Designing a minibinder against a TetR family regulator

The site on this TetR family transcriptional regulator from Actinomycetes is a mostly helical surface rich in leucine and alanine, with few charged groups. Its nonpolar side chains offer little directional bonding, so the chemical problem is one of matching shapes while finding partners for any polar groups that become buried. The binder is a 63-residue minibinder that meets this surface with two helices.

Target sequence: MPRGPRTRTNLLEATLVVAARDGYARATTRAIAEQAGVSEATIYRHFPDKLALFGSAVMHANAQVDEWFAGLPARAGEASVGDNLRECLHRLAGVKAEAIPLELAMLLDPELARSREEHLVAGADLTGPPAQLEAYLAAERSLGRLRGDVDPRTATLALLATLFTAAIGAGPTVDDCVELLVHGMLPPE

Starting binder sequence: MTYEEIEEELEAAFDELFDLVREIAEDQGGDDGADEALDYIEEAKEPQLEFVRERIREEERRR

Predicted structure:
Amino acid sequence: MPRGPRTRTNLLEATLVVAARDGYARATTRAIAEQAGVSEATIYRHFPDKLALFGSAVMHANAQVDEWFAGLPARAGEASVGDNLRECLHRLAGVKAEAIPLELAMLLDPELARSREEHLVAGADLTGPPAQLEAYLAAERSLGRLRGDVDPRTATLALLATLFTAAIGAGPTVDDCVELLVHGMLPPE
Amino acid sequence: MTYEEIEEELEAAFDELFDLVREIAEDQGGDDGADEALDYIEEAKEPQLEFVRERIREEERRR
Repeated sequence: MPRGPRTRTNLLEATLVVAARDGYARATTRAIAEQAGVSEATIYRHFPDKLALFGSAVMHANAQVDEWFAGLPARAGEASVGDNLRECLHRLAGVKAEAIPLELAMLLDPELARSREEHLVAGADLTGPPAQLEAYLAAERSLGRLRGDVDPRTATLALLATLFTAAIGAGPTVDDCVELLVHGMLPPE
Repeated sequence: MTYEEIEEELEAAFDELFDLVREIAEDQGGDDGADEALDYIEEAKEPQLEFVRERIREEERRR
């Protein structure tokens, strides 16, 4: 059994793997412990309940992209807008493929939803990917690389909506959505 | 792909997502969390479809 300073992180990653592989209903603490190679008792030494484990796993998944997104606004004016946004959405889609089963569970289970909300209210990530993408789009607009009538907040929400449908394999691909949404944001040639 | 075509595909995809949420909620006994989850998804959907629909209106004005 793994022991030492990485056990907490191993449990969070095992939670994401089990949820992505088996779905929410089968993401039990028993299945997670088996995936992590530890006992269920080990889970409860690190997390007071399943809610704390799931909330921490969602936080862990989102944090994996936070450093890249912190640099996104500084990329305004570099490369094409389309290339920057395509990279942005593919990175988010990669992380969200692991997190979506848990995020849907948090929407549907009041106990899990409380854990997610407590994390956000405690100020865990006021500068996360949505805010950084909004700042990037505002910077590109100020440089004249987007249409002047594009509202950065609305454009951010439109782009991020792609992740919901892509996560279940429905509708247009990430590439198709980005191509058309970005085309609608660019100044006329 | 046209803006009309992507609007149709996005609407169908969100309908699939709503159906998935309802299925999960039925498995959990159909509690009040389903309404909140559906509202959250609707709030994500609205800005995207409005963006696409405005592009369609712009193209119609050019005819």

All structures and effects on binding described here are computed predictions, not measurements. Changes are always to the binder, and each variant is built on the best design so far, initially the starting sequence.

Glu16Phe/Gln48Lys alters both helices. Glu16 only grazes the target's Ile168 and Ala170, while Gln48 lies against target Ala158 and Ala161 and hydrogen-bonds to the Ala158 backbone and to Thr162. The variant's predicted binding falls far short of the starting design's. The complex cannot be modelled reliably. Burying a lysine charge in a largely nonpolar spot is a plausible cause, though the new phenylalanine may contribute.

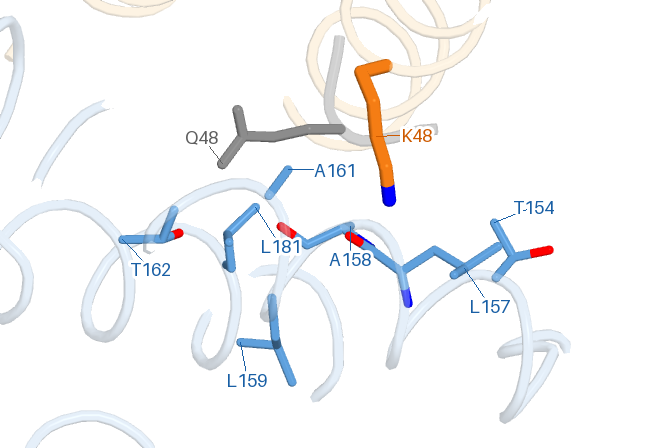
Gln48Lys, laid onto the earlier design's pose near target Ala158, Ala161 and Thr162, with the old side chain gray, the new one orange and target residues blue. Throughout, dashed lines are the polar contacts of just the one model drawn; the discussion ignores those that don't recur across predictions.

Tyr40Ser/Arg55Asn shortens two side chains on the second helix. Tyr40 rests on the target's Leu107 and Phe164, and Arg55 rests on target Gly184, near the like charge of Arg147. This variant is predicted to perform much worse than the best design so far, and no dependable binding arrangement emerges. Lost nonpolar coverage may outweigh any relief from charge repulsion.

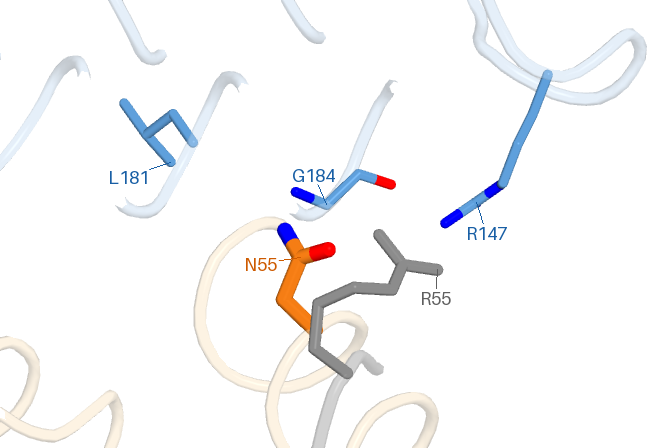
Arg55Asn with target Arg147, Leu181 and Gly184.

Tyr40Phe/Phe51Val removes the hydroxyl from that same tyrosine and shrinks Phe51, which covers the target's Leu181, Gly184 and Met185. Predicted binding strength is far lower than for the best design so far, and the binder's placement is uncertain. Valine may be too short to span this patch and is less suited to a helix, but the missing hydroxyl could also matter.

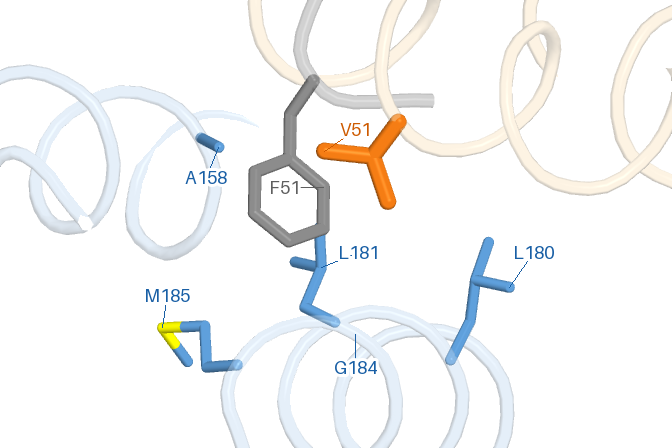
Phe51Val with target Leu181, Gly184 and Met185.

Ala44Tyr/Gln48Ala redistributes bulk along the second helix. Ala44 touches only the target's Phe164, and Gln48, a turn away, makes its hydrogen bonds to target Ala158 and Thr162. In predicted binding the variant outperforms the best design so far, and both changes are kept. Tyr44 spreads across target Leu157, Leu160, Ala161 and Phe164, while Ala48 retains contact with Ala158. The ring probably fills space that alanine left empty, and the glutamine's hydrogen bonds appear dispensable in this pairing.

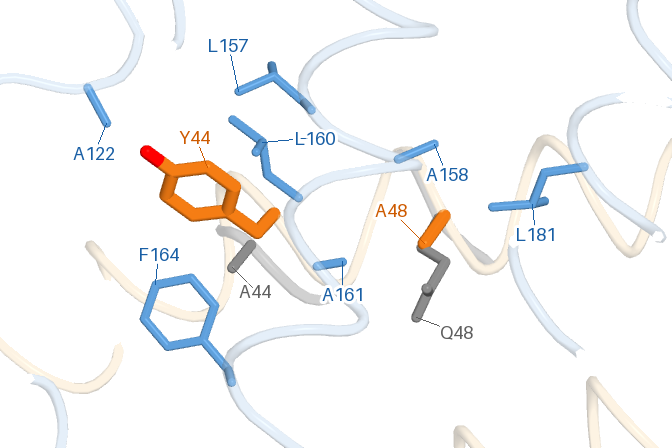
Ala44Tyr/Gln48Ala with target Leu157, Ala158, Leu160, Ala161 and Phe164.

Met1Glu/Ala34Gln involves the edges of the interface. Met1 lies against the target's Asp176 and Leu180, and Ala34 just brushes target Leu108. The variant is predicted to perform on par with the best design so far and is not adopted. Glu1 loses Leu180 and sits near the like charge of Asp176, while Gln34 remains marginal. Solvent exposure at the chain end may soften the repulsion.

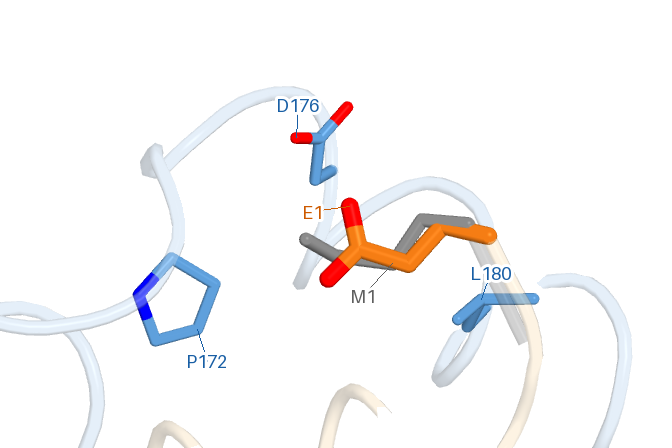
Met1Glu with target Pro172, Asp176 and Leu180.

Ala48Pro/Arg55Asp replaces the alanine that meets the target's Ala158 and reverses the charge that sits by target Gly184 and Arg147. Modelled binding seems much weaker than for the best design so far, with no trustworthy structure of the complex. Aspartate could in principle pair with Arg147, but proline lacks the backbone hydrogen that a mid-helix residue needs. A distorted helix is a likely explanation, although the loss of the arginine cannot be excluded.

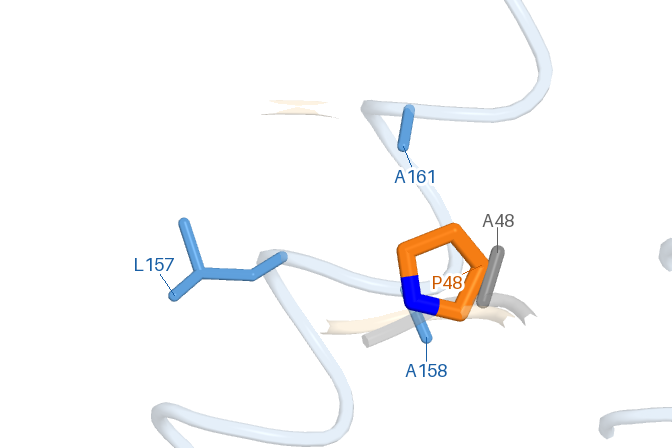
Ala48Pro with target Leu157, Ala158 and Ala161.

Ala13Gly/Leu20Tyr modifies the first helix, where Ala13 contacts the target's Thr165 and Ala170 and Leu20 scarcely reaches target Ile168. The variant's expected binding surpasses that of the best design so far, and the pair is carried forward. Tyr20 lies against target Leu104 and Ile168, Gly13 makes only faint contact, and the binder's Glu16 now meets target Ala170. The larger ring may supply extra nonpolar coverage, or glycine may let the helix settle closer.

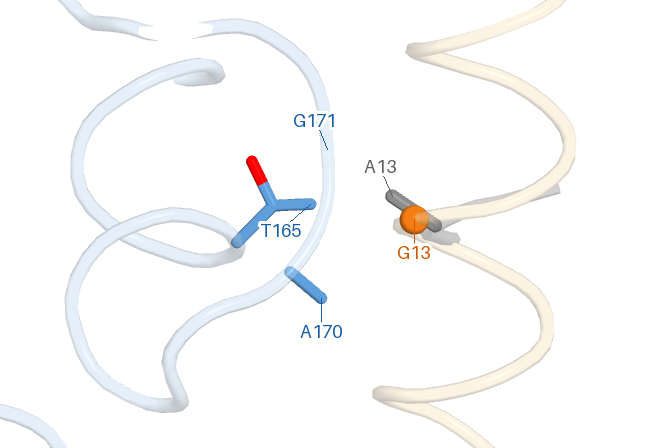
Ala13Gly with target Thr165, Ala170 and Gly171.

Tyr40Phe/Tyr44His swaps two neighboring rings. Tyr40 contacts the target's Leu107 and Phe164, and Tyr44 covers target Leu157, Leu160, Ala161 and Phe164. The prediction has this variant performing far worse than the best design so far. Each new ring retains only Phe164. The smaller, more polar histidine probably suits the leucine-lined patch poorly, but Tyr40Phe has now appeared in two much weaker variants and may share responsibility.

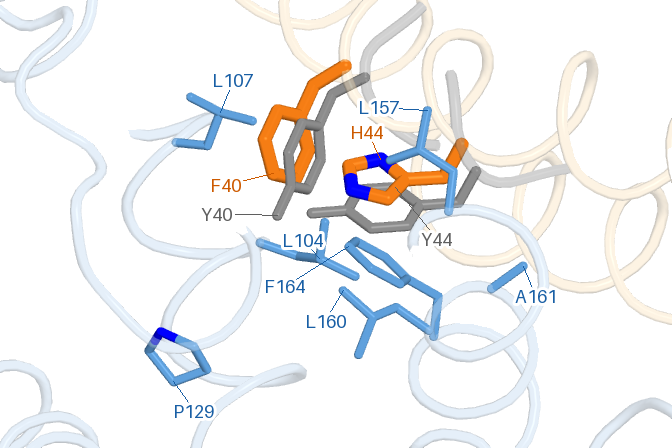
Tyr40Phe/Tyr44His with target Leu107, Leu157, Leu160, Ala161 and Phe164.

Met1Asn/Phe14Thr introduces two small polar residues. Met1 at this stage touches the target's Asp176, and Phe14 sits on target Ala161 and Thr165. Computed binding strength drops far below that of the best design so far, and the binder finds no well-defined position. Since position 1 has already tolerated glutamate, threonine is the likelier cause, perhaps because it puts a hydroxyl where a nonpolar side chain lay.

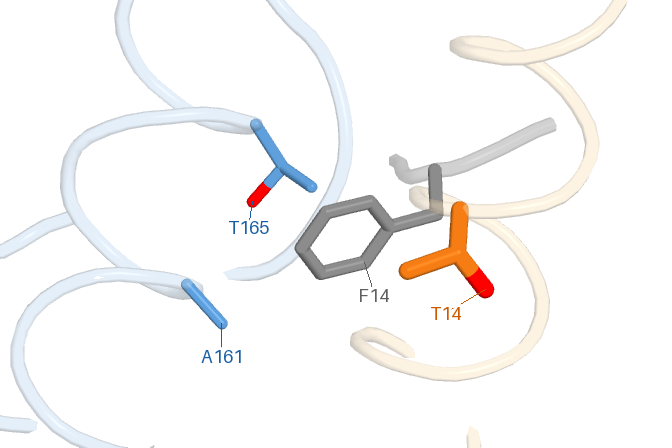
Phe14Thr with target Ala161 and Thr165.

Tyr3His/Ile24Val alters opposite ends of the first helix. Tyr3 rests on the target's Leu180 and hydrogen-bonds to the backbone of target Leu180 and Gly184, while Ile24 contacts target Ala105 and Leu108. In predicted binding the variant underperforms the best design so far by a wide margin. Val24 keeps its partners, whereas His3 still touches Leu180 but loses the hydrogen bonds. This suggests that the reach of the tyrosine hydroxyl matters, although neither change is tested alone.

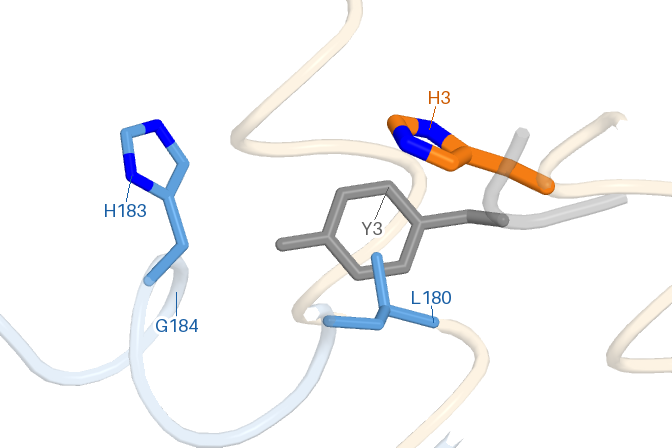
Tyr3His with target Leu180, His183 and Gly184.

Phe14Val/Tyr44Met replaces two aromatic residues with nonpolar, ringless ones. Phe14 contacts the target's Ala161 and Thr165, and Tyr44 spans the patch from target Leu157 to Phe164. The variant is expected to perform about as well as the best design so far, which stays in place. Val14 hardly reaches the target and Met44 retains only Ala161, though the binder's Leu10 now meets that alanine too. The thinner contacts do not explain the unchanged result, but nonpolar character may count for more than a ring at these positions.

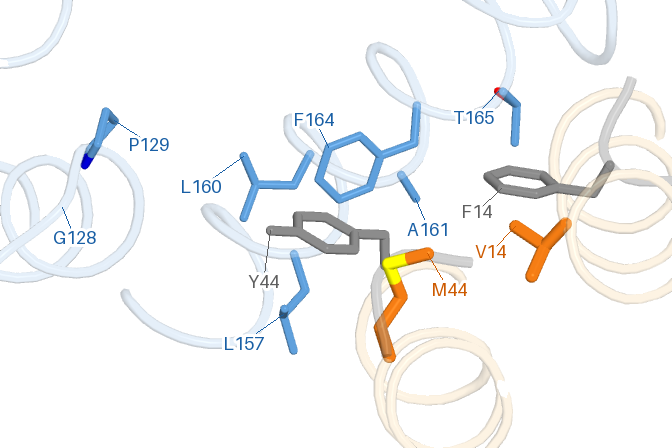
Phe14Val/Tyr44Met with target Leu157, Leu160, Ala161, Phe164 and Thr165.

Tyr44Asp/Ala48Leu puts a charge in place of the tyrosine on that patch and enlarges the alanine facing the target's Ala158. Predicted binding strength is much lower than for the best design so far. Asp44 touches only target Phe164. Leu48 reaches target Ala158, Ala161, Thr162 and Leu181, but the binder's Phe14 loses Ala161. A carboxylate stripped of water among nonpolar residues is probably costly, and the leucine may add crowding.

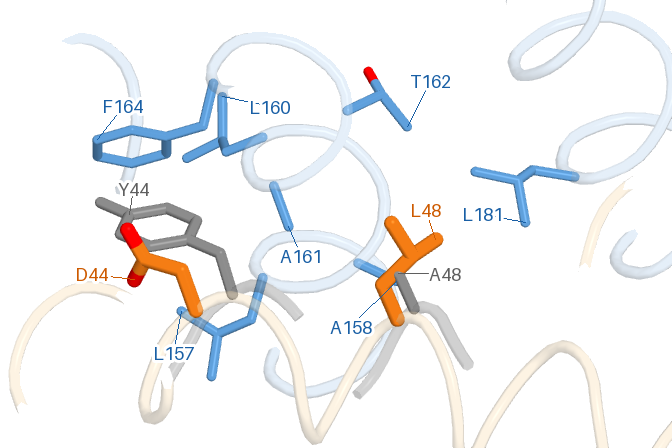
Tyr44Asp/Ala48Leu with target Leu157, Ala158, Ala161, Thr162, Phe164 and Leu181.

Met1Glu/Glu9Leu changes Met1, beside the target's Asp176, and Glu9, which leans on target Pro172. The variant's modelled binding parallels that of the best design so far, and neither change is retained. Glu1 only skims target Leu180, and Leu9 keeps the proline contact. A more hydrophobic residue at position 9 finds no new partner, which may be why it brings no evident benefit.

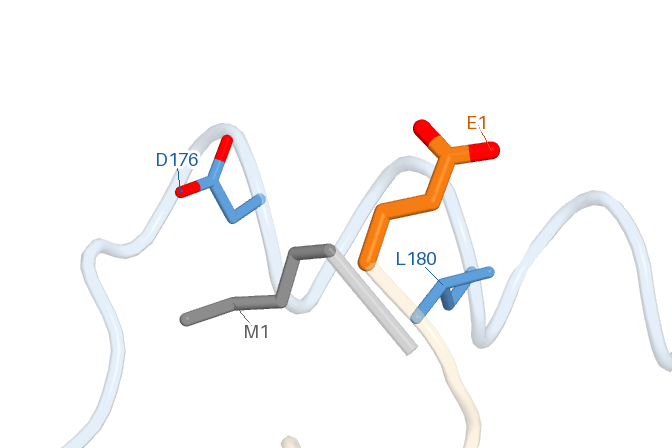
Met1Glu with target Asp176 and Leu180.

Ile6Leu/Phe51Met exchanges one nonpolar shape for another at two positions. Ile6 contacts the target's Pro172, Asp176, Cys177 and Leu180, and Phe51 covers target Leu181, Gly184 and Met185. This variant is predicted to perform better than the best design so far and replaces it. Leu6 keeps all but Asp176. Met51 reaches target Ala155 and Ala158 while holding Met185, and the binder's Arg55 gains a hydrogen bond to the target's Gly184 backbone. Methionine may offer reach that valine lacks and flexibility that phenylalanine lacks, though leucine's good fit to helices could also help.

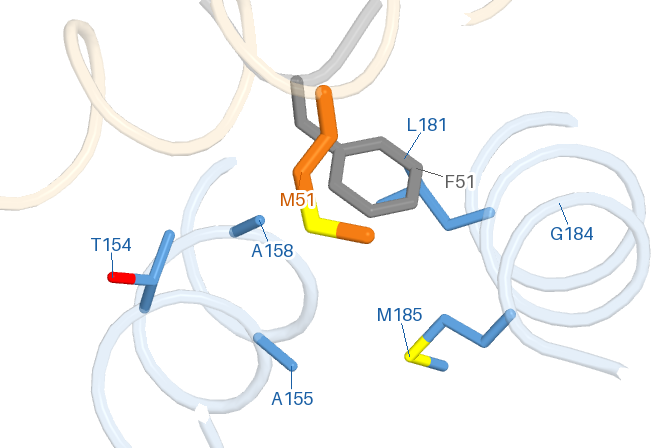
Phe51Met with target Ala155, Ala158, Leu181, Gly184 and Met185.

Gly33Gln/Ala37Val enlarges two residues early in the second helix. Gly33 is only just in touch with the target's Leu107 and Leu108, and Ala37 rests on both. Predicted binding strength is higher than for the best design so far, so both changes are adopted. Gln33 extends over target Leu108, Pro110 and Ala113, Val37 keeps both leucines, and the binder's Ile41 now contacts target Phe164. The added bulk probably fills out this end of the interface, and replacing glycine may steady the helix.

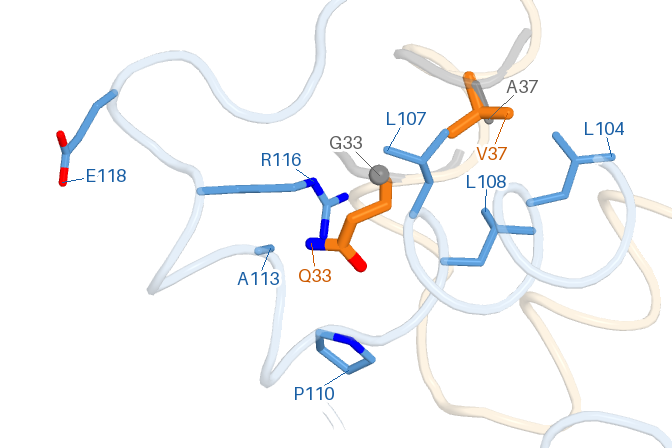
Gly33Gln/Ala37Val with target Leu107, Leu108, Pro110 and Ala113.

Glu9Gly/Val52Leu removes the side chain on the target's Pro172 and lengthens Val52, which is barely within reach of target Leu181. The variant's predicted binding matches that of the best design so far, and it is not carried forward. Gly9 only brushes target Gly171 and Pro172, while Leu52 makes fuller contact with Leu181. The effects may cancel, or both may be small.

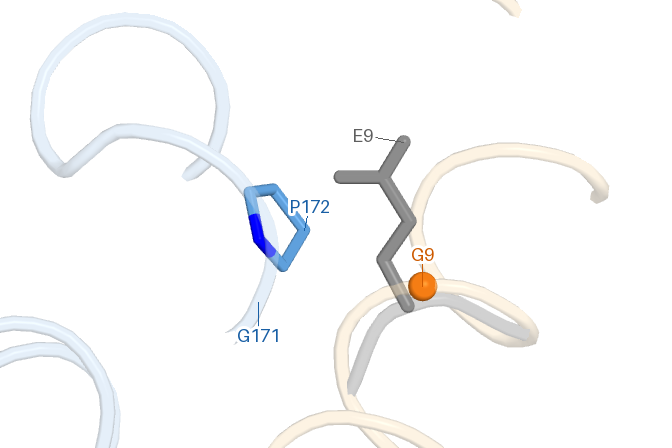
Glu9Gly with target Gly171 and Pro172.

The best design overall is Ile6Leu/Ala13Gly/Leu20Tyr/Gly33Gln/Ala37Val/Ala44Tyr/Gln48Ala/Phe51Met. It is predicted to bind far better than the starting design, and its interface is modelled with confidence.

Final binder sequence: MTYEELEEELEAGFDELFDYVREIAEDQGGDDQADEVLDYIEEYKEPALEMVRERIREEERRR

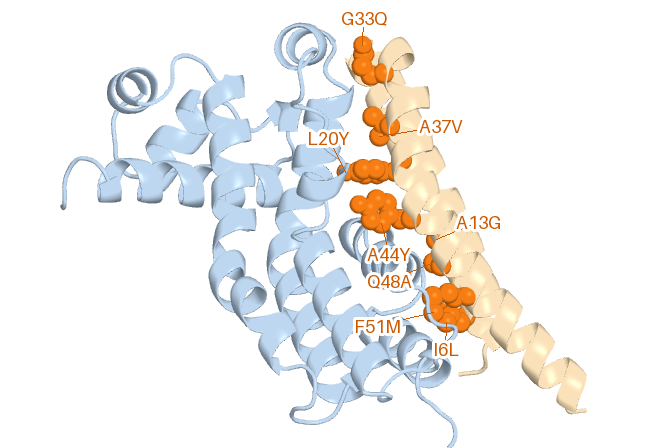
The whole final complex, with the target pale blue, the binder pale orange and side chains that differ from the start as orange spheres.

The predictions favor broad nonpolar coverage of this target, with the caution that every change was made in a pair. At the center, binder position 44 suits tyrosine, which covers target Leu157, Leu160, Ala161 and Phe164 and, in the final model, hydrogen-bonds to target Thr127. Alanine at 48 accompanies it, with Tyr40 alongside and a long, flexible methionine at 51. Position 14 appears to need a nonpolar side chain, and methionine at 44 with valine at 14 is tolerated. At one end, Gln33 and Val37 cover the target's Leu108 region, while Tyr20, introduced with Gly13, covers target Ile168. At the other, Leu6 lies on target Leu180, Tyr3 and Arg55 hydrogen-bond to the target backbone, and Glu58 forms a salt bridge with target Arg147. Binder positions 1 and 9 seem permissive.

The predictions argue against histidine or aspartate at 44, threonine at 14, valine at 51, and lysine, proline or possibly leucine at 48. They also favor keeping Tyr3, Tyr40 and Arg55, since every variant that replaces one of them is expected to bind much more weakly.